Biochemist: What is the target, and where does the binder sit?

Structural biologist: It is a nucleotidyl transferase of the AbiEii/AbiGii toxin family, from the Terrabacteria group. The binder, a nanobody, is modelled against several helices and neighbouring strands. Every structure and binding verdict here is computed, not measured.

Biochemist: The target sequence is: MAESKLLLQQKALQDEASEVADELRLYELLSQAGEPVRVGSSALGLMVWRDLDMTVKCSRLNQQLTAQIASELMLHAGVRELKFINDTGVYNTDPAYPDGLYIGLKYKSQRGKEWKMDIWFVDEPERQPDLKHIVTMPEQLTQERREAILQIKSDWASRDEYGKTVRSYDIYTAVLEENIRTPEQFQAWLGQRSMNKE

The starting nanobody, our first parent sequence, is: EVQLVESGGRLVRTGGSLRLSCAASGRTSSIIYTGWFRQAPGKEREVVAAIFSSGDTLWHADFVKGRFTISRDNAKNTVYLQMNSLKPEDTAVYYCAAYAYDPSAGYPVLYWGQGTQVTVSS

Computed backbone of the complex, before any changes:
């Protein structure tokens, strides 16, 4: 069986993500607030760049404790940027998502590589889409679909729309639900979707 | 490789309780989560509940609403599904599955048990 270049790159990124989490003692620090869970592409085996996404399942959101964790992270060598967002109560305007607290950071690893990390703290984990996805998606991820997702993600990685009007989950939906396989098909799918209501 | 062995499926009456067990062996340190899935005749397999290797609940389906509890005994590498207030619509084959990194594949995959039949009679 031939291994694709993108699958080999995914595997290397997976290993590097684990190293980065260890360098930051990320699981130890986040465990003070709850149960830290990898989500997104590293949990699904769909990595094309250096992003590590985490959700911390909390019994109760605690902004003071979350701020303490953020403080410890930003003092770590290699952390150049840290962002904190309170998306609870009146600040959470999207009913599709639970209340949450957010830490985003940019970290230069011991290998000298730039990593972006998005960490959400939630106390209603059943409402968190990222947690649902790591349970519901793996059975659908055949090798063909995985390769299609990696190819489309790699093509879109440098595009300005990506991360703004186009998210990774648009690609996952296109491949898993609409049988899209190529970047050209994905582009056409996006065009049709924006012309259709809903 | 990860191997999973389910046990505990049987016939019970409506309103009864049942505990399913899933014992894991092999490369268990590579497991991200273990879950219970079920498949009723003529239906698609659906997720019931999932738990992280650390022992915290990852997720559970709305249809179990306080009736089912997933738990873990890390010393035995065993995951349990406690099923209370059973209804006839809970009748299904229940499968244990572990989501674990596979070095041959280069990404996490699901490893499945053989399944255990749960039948809830009126």

Numbering is sequential along each chain, and all substitutions are in the binder. How would you classify tyrosine 33 to arginine with tyrosine 107 to phenylalanine: enhancing, neutral or detrimental?

Structural biologist: Strongly detrimental to predicted affinity. In the parent, Tyr33 in CDR1 lies against target Ile134 and Val135 and hydrogen-bonds to the Ile134 backbone, while Tyr107 in CDR3 rests on target Gly45 and Arg146. The variant cannot be placed reliably, so its contacts offer no explanation.

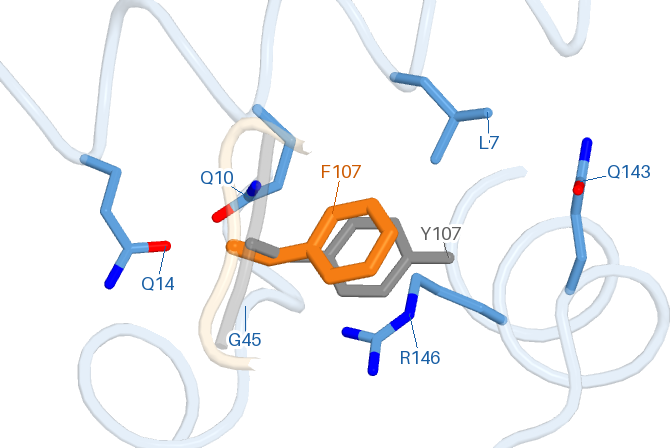
Tyrosine 107 to phenylalanine near target Gly45 and Arg146, with the old side chain gray, the new one orange and target residues blue. Only one of the repeated predictions is pictured each time, with dashes for its possible hydrogen bonds; the text follows the consensus of the predictions, so the two can differ.

Biochemist: Does leucine 58 to phenylalanine with tyrosine 99 to valine sacrifice binding strength?

Structural biologist: No, predicted strength is about the same, and the parent stays. In CDR2, position 58 gives up target Leu131 and Val135 and only grazes Pro125. In CDR3, Val99 keeps target Pro138 but loses tyrosine's hydrogen bond to the Ala43 backbone. New contacts, including those of binder Tyr33 and Phe52 with target Val135, may compensate.

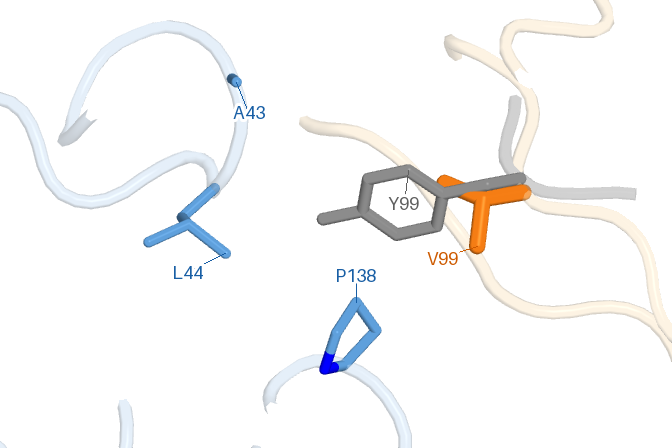
Tyrosine 99 to valine beside target Ala43, Leu44 and Pro138.

Biochemist: Your verdict on tyrosine 101 to aspartate with leucine 110 to arginine?

Structural biologist: Detrimental, as modelled, although Asp101 in CDR3 gains a salt bridge to target Arg38. Binder Leu110 covers target Pro138 and Glu139; arginine keeps the proline and bonds to the Val135 backbone, but leaves Glu139. The new polar contacts may not repay the cost of removing water from charged groups.

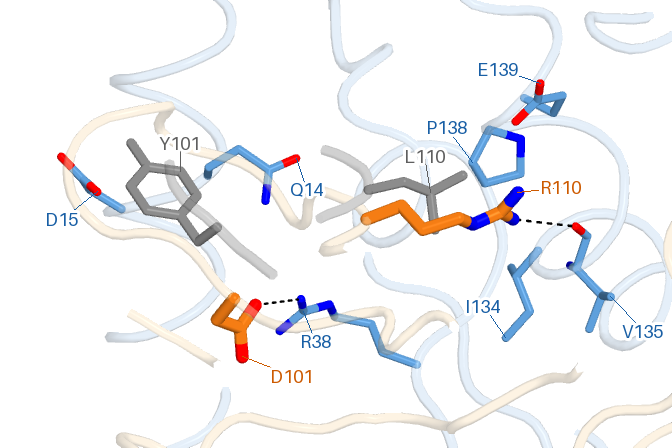
Leucine 110 to arginine and tyrosine 101 to aspartate, with target Arg38, Val135, Pro138 and Glu139.

Biochemist: With tyrosine 107 to aspartate and leucine 110 to lysine, does the binder become less sticky?

Structural biologist: Yes, it is predicted to be less sticky. The pose shifts, and Asp107 pairs with target Arg38 and Ser18 but sits near the like-charged Asp15. Lys110 hardly reaches target Pro138 and Glu139, and binder Tyr33 and Tyr99 both lose their bonds to the target backbone.

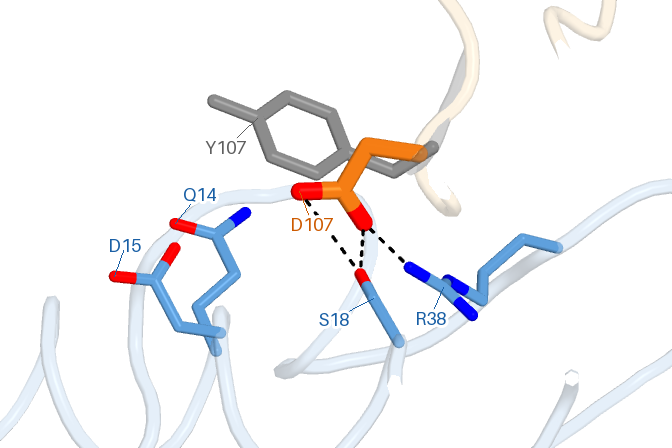
Tyrosine 107 to aspartate near target Asp15, Ser18 and Arg38, with the old binder laid onto the new pose.

Biochemist: How do you classify tyrosine 33 to arginine with leucine 110 to glutamine?

Structural biologist: Detrimental to computed affinity. Arg33 bonds to the backbone of target Ile134 and Val135 but no longer packs against Ile134, and Gln110 keeps only target Pro138. Lost packing is a plausible cause, at either position or both.

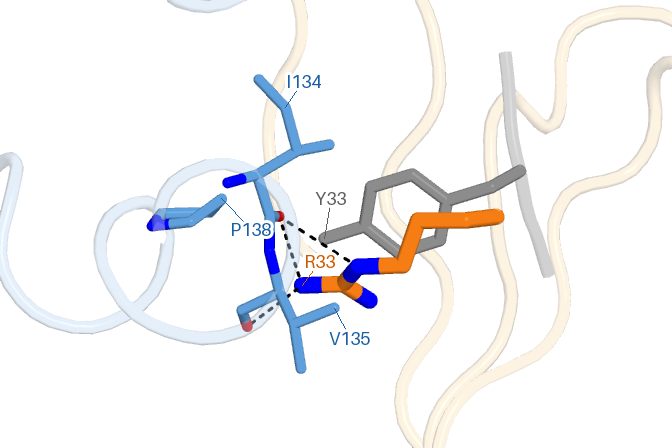
Tyrosine 33 to arginine beside target Ile134, Val135 and Pro138.

Biochemist: Does isoleucine 32 to valine with leucine 110 to aspartate cost binding strength?

Structural biologist: Yes, a great deal in the prediction, and no dependable pose emerges. The parent's Ile32 has no steady target contact, so I suspect Asp110, which would put a negative charge beside target Glu139.

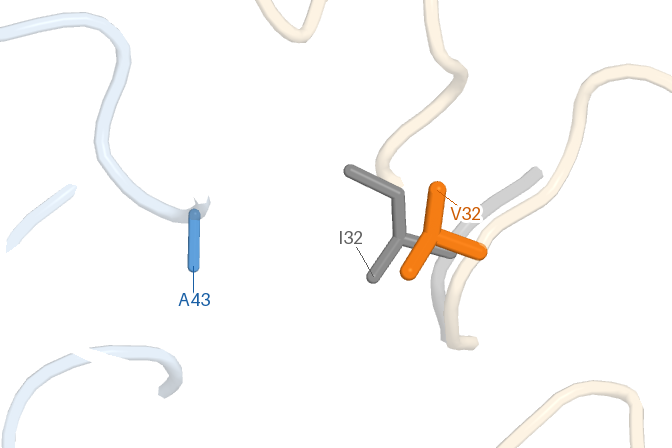
Isoleucine 32 to valine near target Ala43, with the variant laid onto the parent's pose.

Biochemist: Verdict on tyrosine 99 to isoleucine with proline 103 to leucine?

Structural biologist: Predicted to be detrimental. Ile99 keeps target Pro138 without the Ala43 bond, and binder Leu110 slips off that proline. Position 103 in CDR3 brushes target Lys11 either way. The Val99 variant tolerates the same losses, so they cannot be the whole explanation.

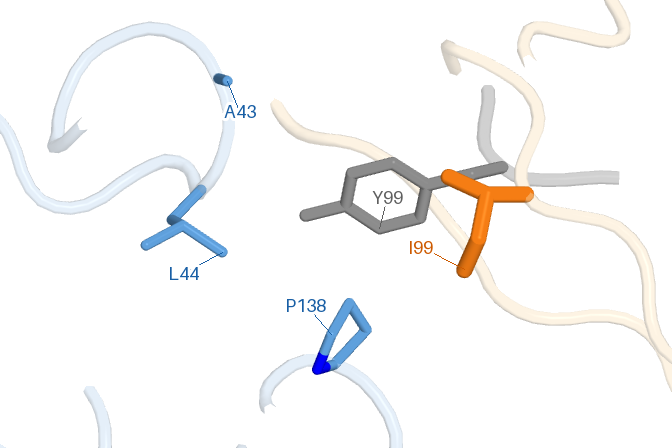
Tyrosine 99 to isoleucine beside target Ala43, Leu44 and Pro138.

Biochemist: Is the binder less sticky with tyrosine 99 to isoleucine and tyrosine 107 to lysine?

Structural biologist: Yes, far less in the model. The bond to target Ala43 is again missing, and Lys107 now lies against target Arg146. Repulsion between those positive charges may account for the steeper fall.

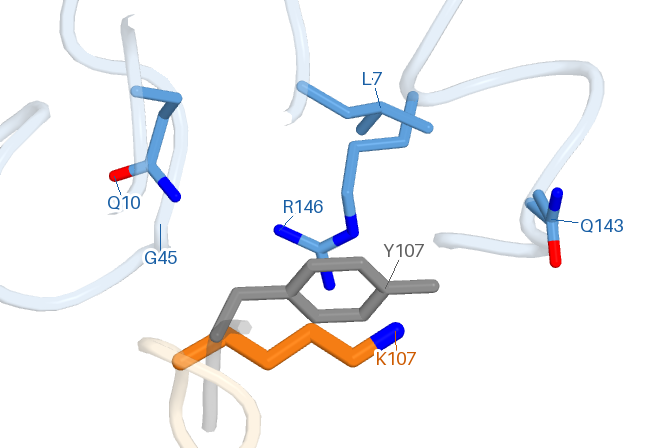
Tyrosine 107 to lysine near target Gly45, Gln143 and Arg146.

Biochemist: Is proline 103 to leucine with tyrosine 107 to alanine enhancing, neutral or detrimental?

Structural biologist: Neutral for predicted affinity, so the starting design remains the parent. Leu103 still grazes target Lys11, and Ala107 only skims target Gln10, Gly45 and Arg146. The ring at 107 seems dispensable, which suggests that removing bulk there matters less than adding charge.

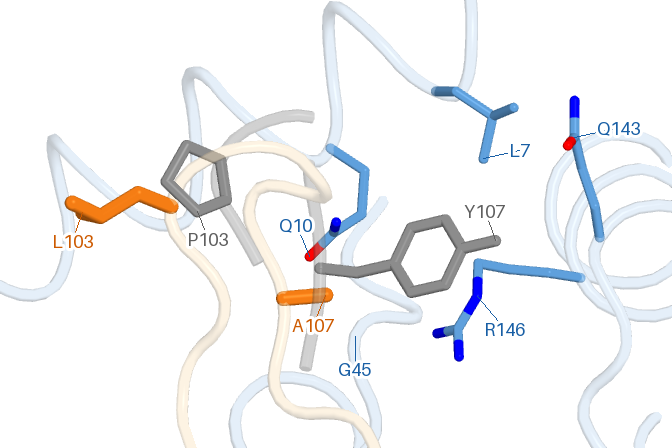
Tyrosine 107 to alanine and proline 103 to leucine, with target Gln10, Gly45 and Arg146.

Biochemist: Does tyrosine 33 to valine with threonine 57 to alanine sacrifice strength?

Structural biologist: Yes, predicted strength drops sharply. Val33 touches target Ile134 but loses both the backbone bond and Val135. Binder Thr57 has only a glancing contact with target Lys57 to lose, so the short side chain at 33 is the likelier cause.

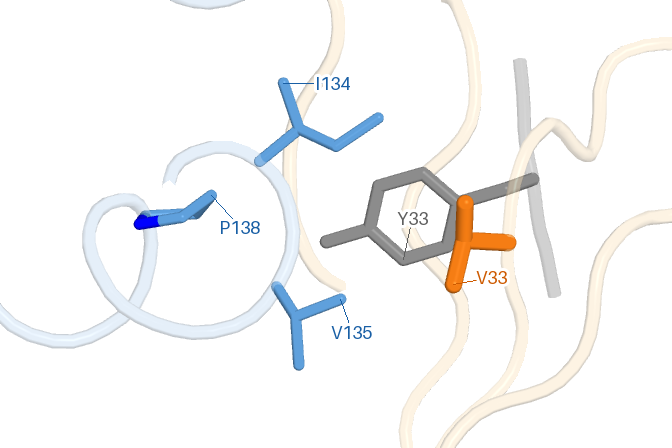
Tyrosine 33 to valine beside target Ile134, Val135 and Pro138.

Biochemist: What is the verdict on glycine 55 to valine with aspartate 56 to tyrosine?

Structural biologist: Beneficial in the prediction, and this becomes the parent sequence. Asp56 in CDR2 sits close to target Glu35, so a neutral tyrosine probably relieves repulsion, even with little contact of its own. Val55 has no steady partner. Elsewhere, binder Tyr33 and Phe52 gain contacts with target Val135 as binder Leu58 leaves it.

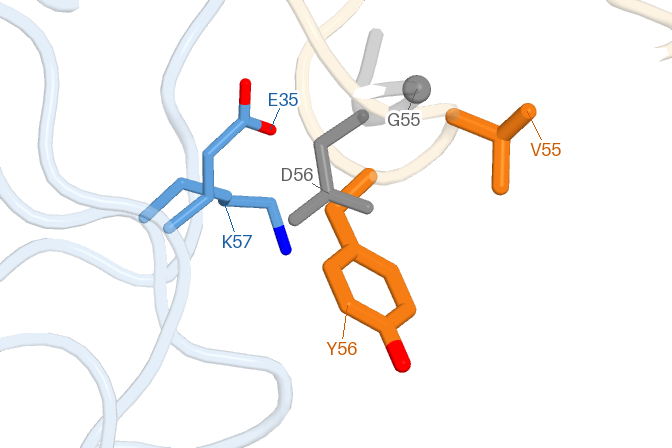
Aspartate 56 to tyrosine and glycine 55 to valine near target Glu35 and Lys57.

Biochemist: With isoleucine 32 to valine and serine 53 to tyrosine, does it become less sticky?

Structural biologist: No, it is modelled as about equally sticky, and neither substitution is kept. Val32 lightly touches target Val37 and Ile134, while Tyr53 finds no lasting contact. Binder Gly106 loses its backbone bond to target Gln10, perhaps offset by new CDR3 packing against target Gln14 and Ala43.

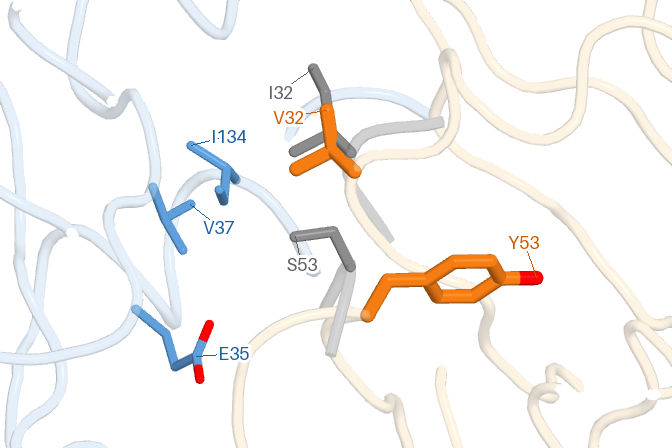
Isoleucine 32 to valine and serine 53 to tyrosine, with target Glu35, Val37 and Ile134.

Biochemist: How would you classify serine 53 to lysine with proline 103 to leucine?

Structural biologist: Detrimental to expected affinity, even though Lys53 gains packing and a backbone hydrogen bond with target Glu35. Leu103 changes little locally. The bond from binder Gly106 to target Gln10 goes, but it also goes in the preceding neutral variant, so the contacts leave this result unexplained.

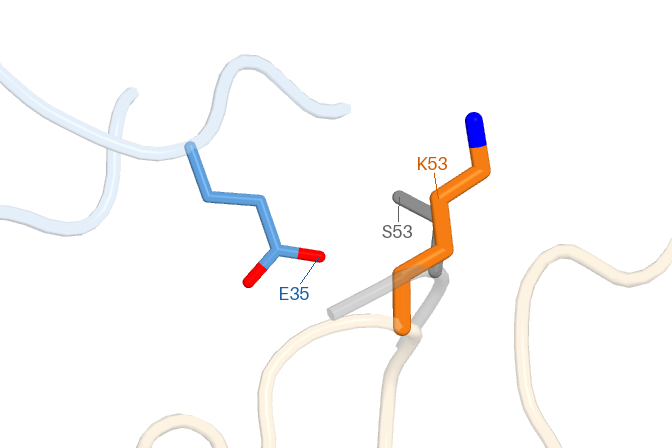
Serine 53 to lysine beside target Glu35.

Biochemist: Does serine 54 to lysine with proline 103 to arginine give up binding strength?

Structural biologist: Yes, predicted strength falls. Ser54 nestles against target Glu35 and hydrogen-bonds to it, whereas neither new residue holds a target contact. A small hydroxyl in position apparently serves that glutamate better than a long, oppositely charged chain, though Arg103 may share the blame.

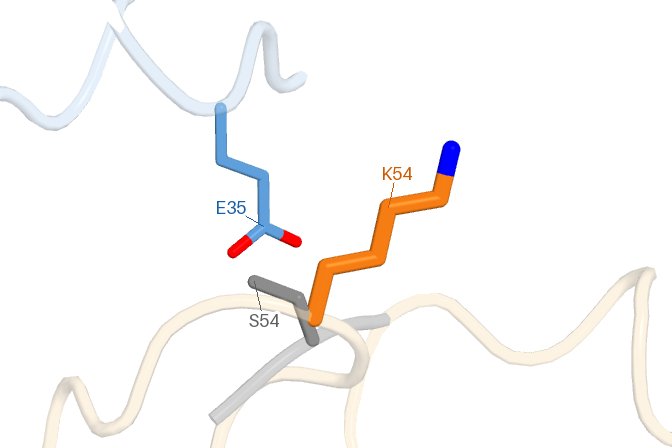
Serine 54 to lysine beside target Glu35.

Biochemist: Verdict on tyrosine 99 to lysine with tyrosine 107 to threonine?

Structural biologist: Strongly detrimental, as computed, with no trustworthy pose to inspect. Lysine would bring a charge to where the parent's ring meets target Pro138, which could be costly, but that is conjecture.

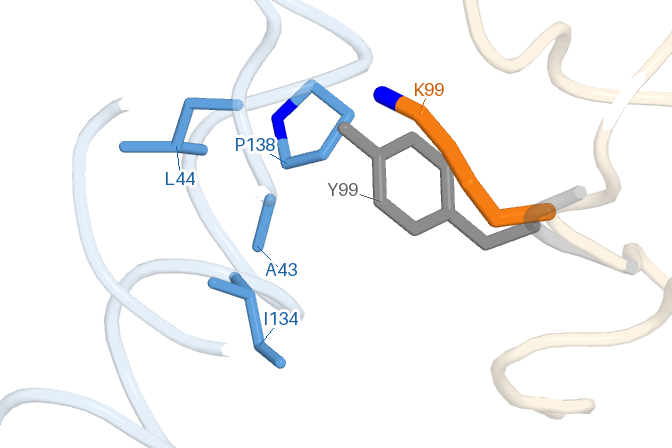
Tyrosine 99 to lysine near target Ala43 and Pro138, with the variant laid onto the parent's pose.

Biochemist: Do tyrosine 99 to histidine and tyrosine 107 to isoleucine make it less sticky?

Structural biologist: Yes, far less sticky by prediction. Ile107 retains target Gly45 and Arg146, and His99 retains target Pro138 but not the Ala43 bond. Binder Tyr101 and Pro108 even gain contacts, so the size of the drop is hard to explain.

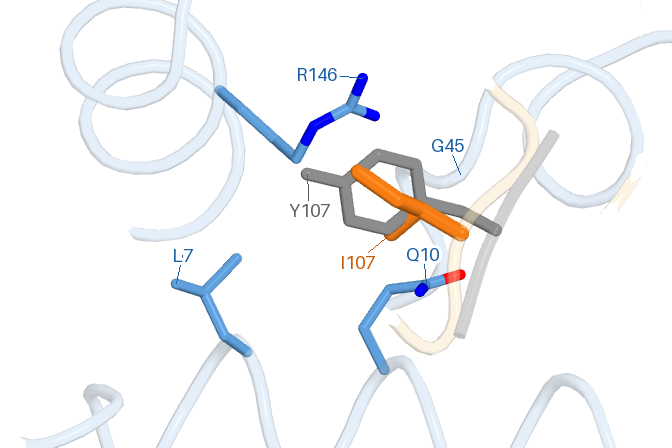
Tyrosine 107 to isoleucine near target Leu7, Gln10, Gly45 and Arg146.

Biochemist: Enhancing, neutral or detrimental: tyrosine 33 to tryptophan with leucine 58 to threonine?

Structural biologist: Enhancing for predicted affinity, and both pass into the parent sequence. Trp33 covers target Ile134 and Val135 and keeps the backbone bond to the first, though not the second. Its broad ring may fit this nonpolar patch better. Thr58 gives up only a faint contact, and framework Phe37 now meets target Glu139. Neither substitution can be credited alone.

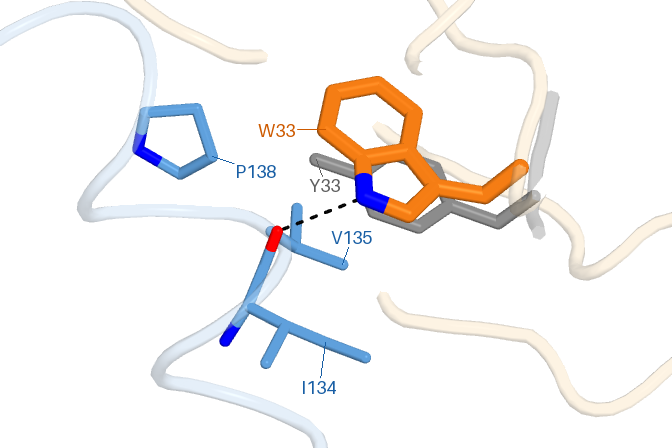
Tyrosine 33 to tryptophan beside target Ile134, Val135 and Pro138.

Biochemist: Does valine 55 to glycine with glycine 106 to asparagine sacrifice strength?

Structural biologist: No, predicted strength improves, and both are kept. Asn106 preserves the backbone bond to target Gln10, while its side chain bonds to Glu3 and lies against Leu7 and Lys11. In this parent, Val55 touches target Glu35 and Val37. With glycine restored, binder residues 55 to 57 all make backbone hydrogen bonds with Glu35, perhaps because the loop bends more freely.

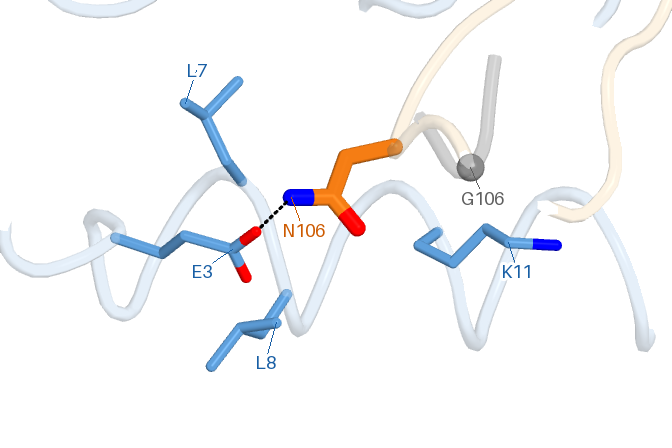
Glycine 106 to asparagine among target Glu3, Leu7, Leu8 and Lys11.

Biochemist: Which design comes out best overall?

Structural biologist: That one, with a confidently modelled interface and predicted binding far better than the start. Its net substitutions are tyrosine 33 to tryptophan, aspartate 56 to tyrosine, leucine 58 to threonine and glycine 106 to asparagine.

Its sequence is: EVQLVESGGRLVRTGGSLRLSCAASGRTSSIIWTGWFRQAPGKEREVVAAIFSSGYTTWHADFVKGRFTISRDNAKNTVYLQMNSLKPEDTAVYYCAAYAYDPSANYPVLYWGQGTQVTVSS

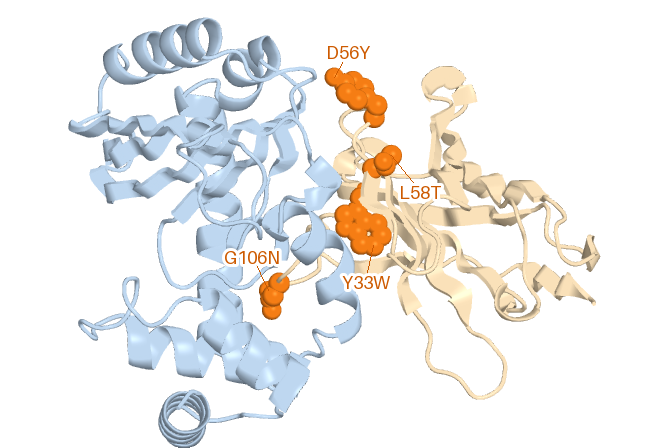
The whole final complex, with the target pale blue, the binder pale orange and side chains that differ from the start as orange spheres.

Biochemist: So what does this target want from a binder?

Structural biologist: Every variant pairs two substitutions, so single-position preferences are inferences. The predictions favor nonpolar cover for target Ile134, Val135 and Pro138: a large aromatic that can donate a hydrogen bond at binder position 33, supported by Phe52, Trp59, Tyr99 and Leu110. Framework Phe37, Arg45 and Trp112 surround target Glu139, with the arginine supplying a salt bridge.

Around target Glu35, they favor an uncharged, hydrogen-bonding stretch of CDR2, with Ser54, Gly55 and no acid at 56. Asparagine at binder position 106 appears to suit the target's N-terminal end.

They disfavor arginine or valine at binder position 33, charged or polar residues at 110, and charge at 107. Replacing Tyr99 is risky, since only the valine variant holds level. A new salt bridge is no guarantee either: both variants that gain one give up packing and are predicted to bind less well.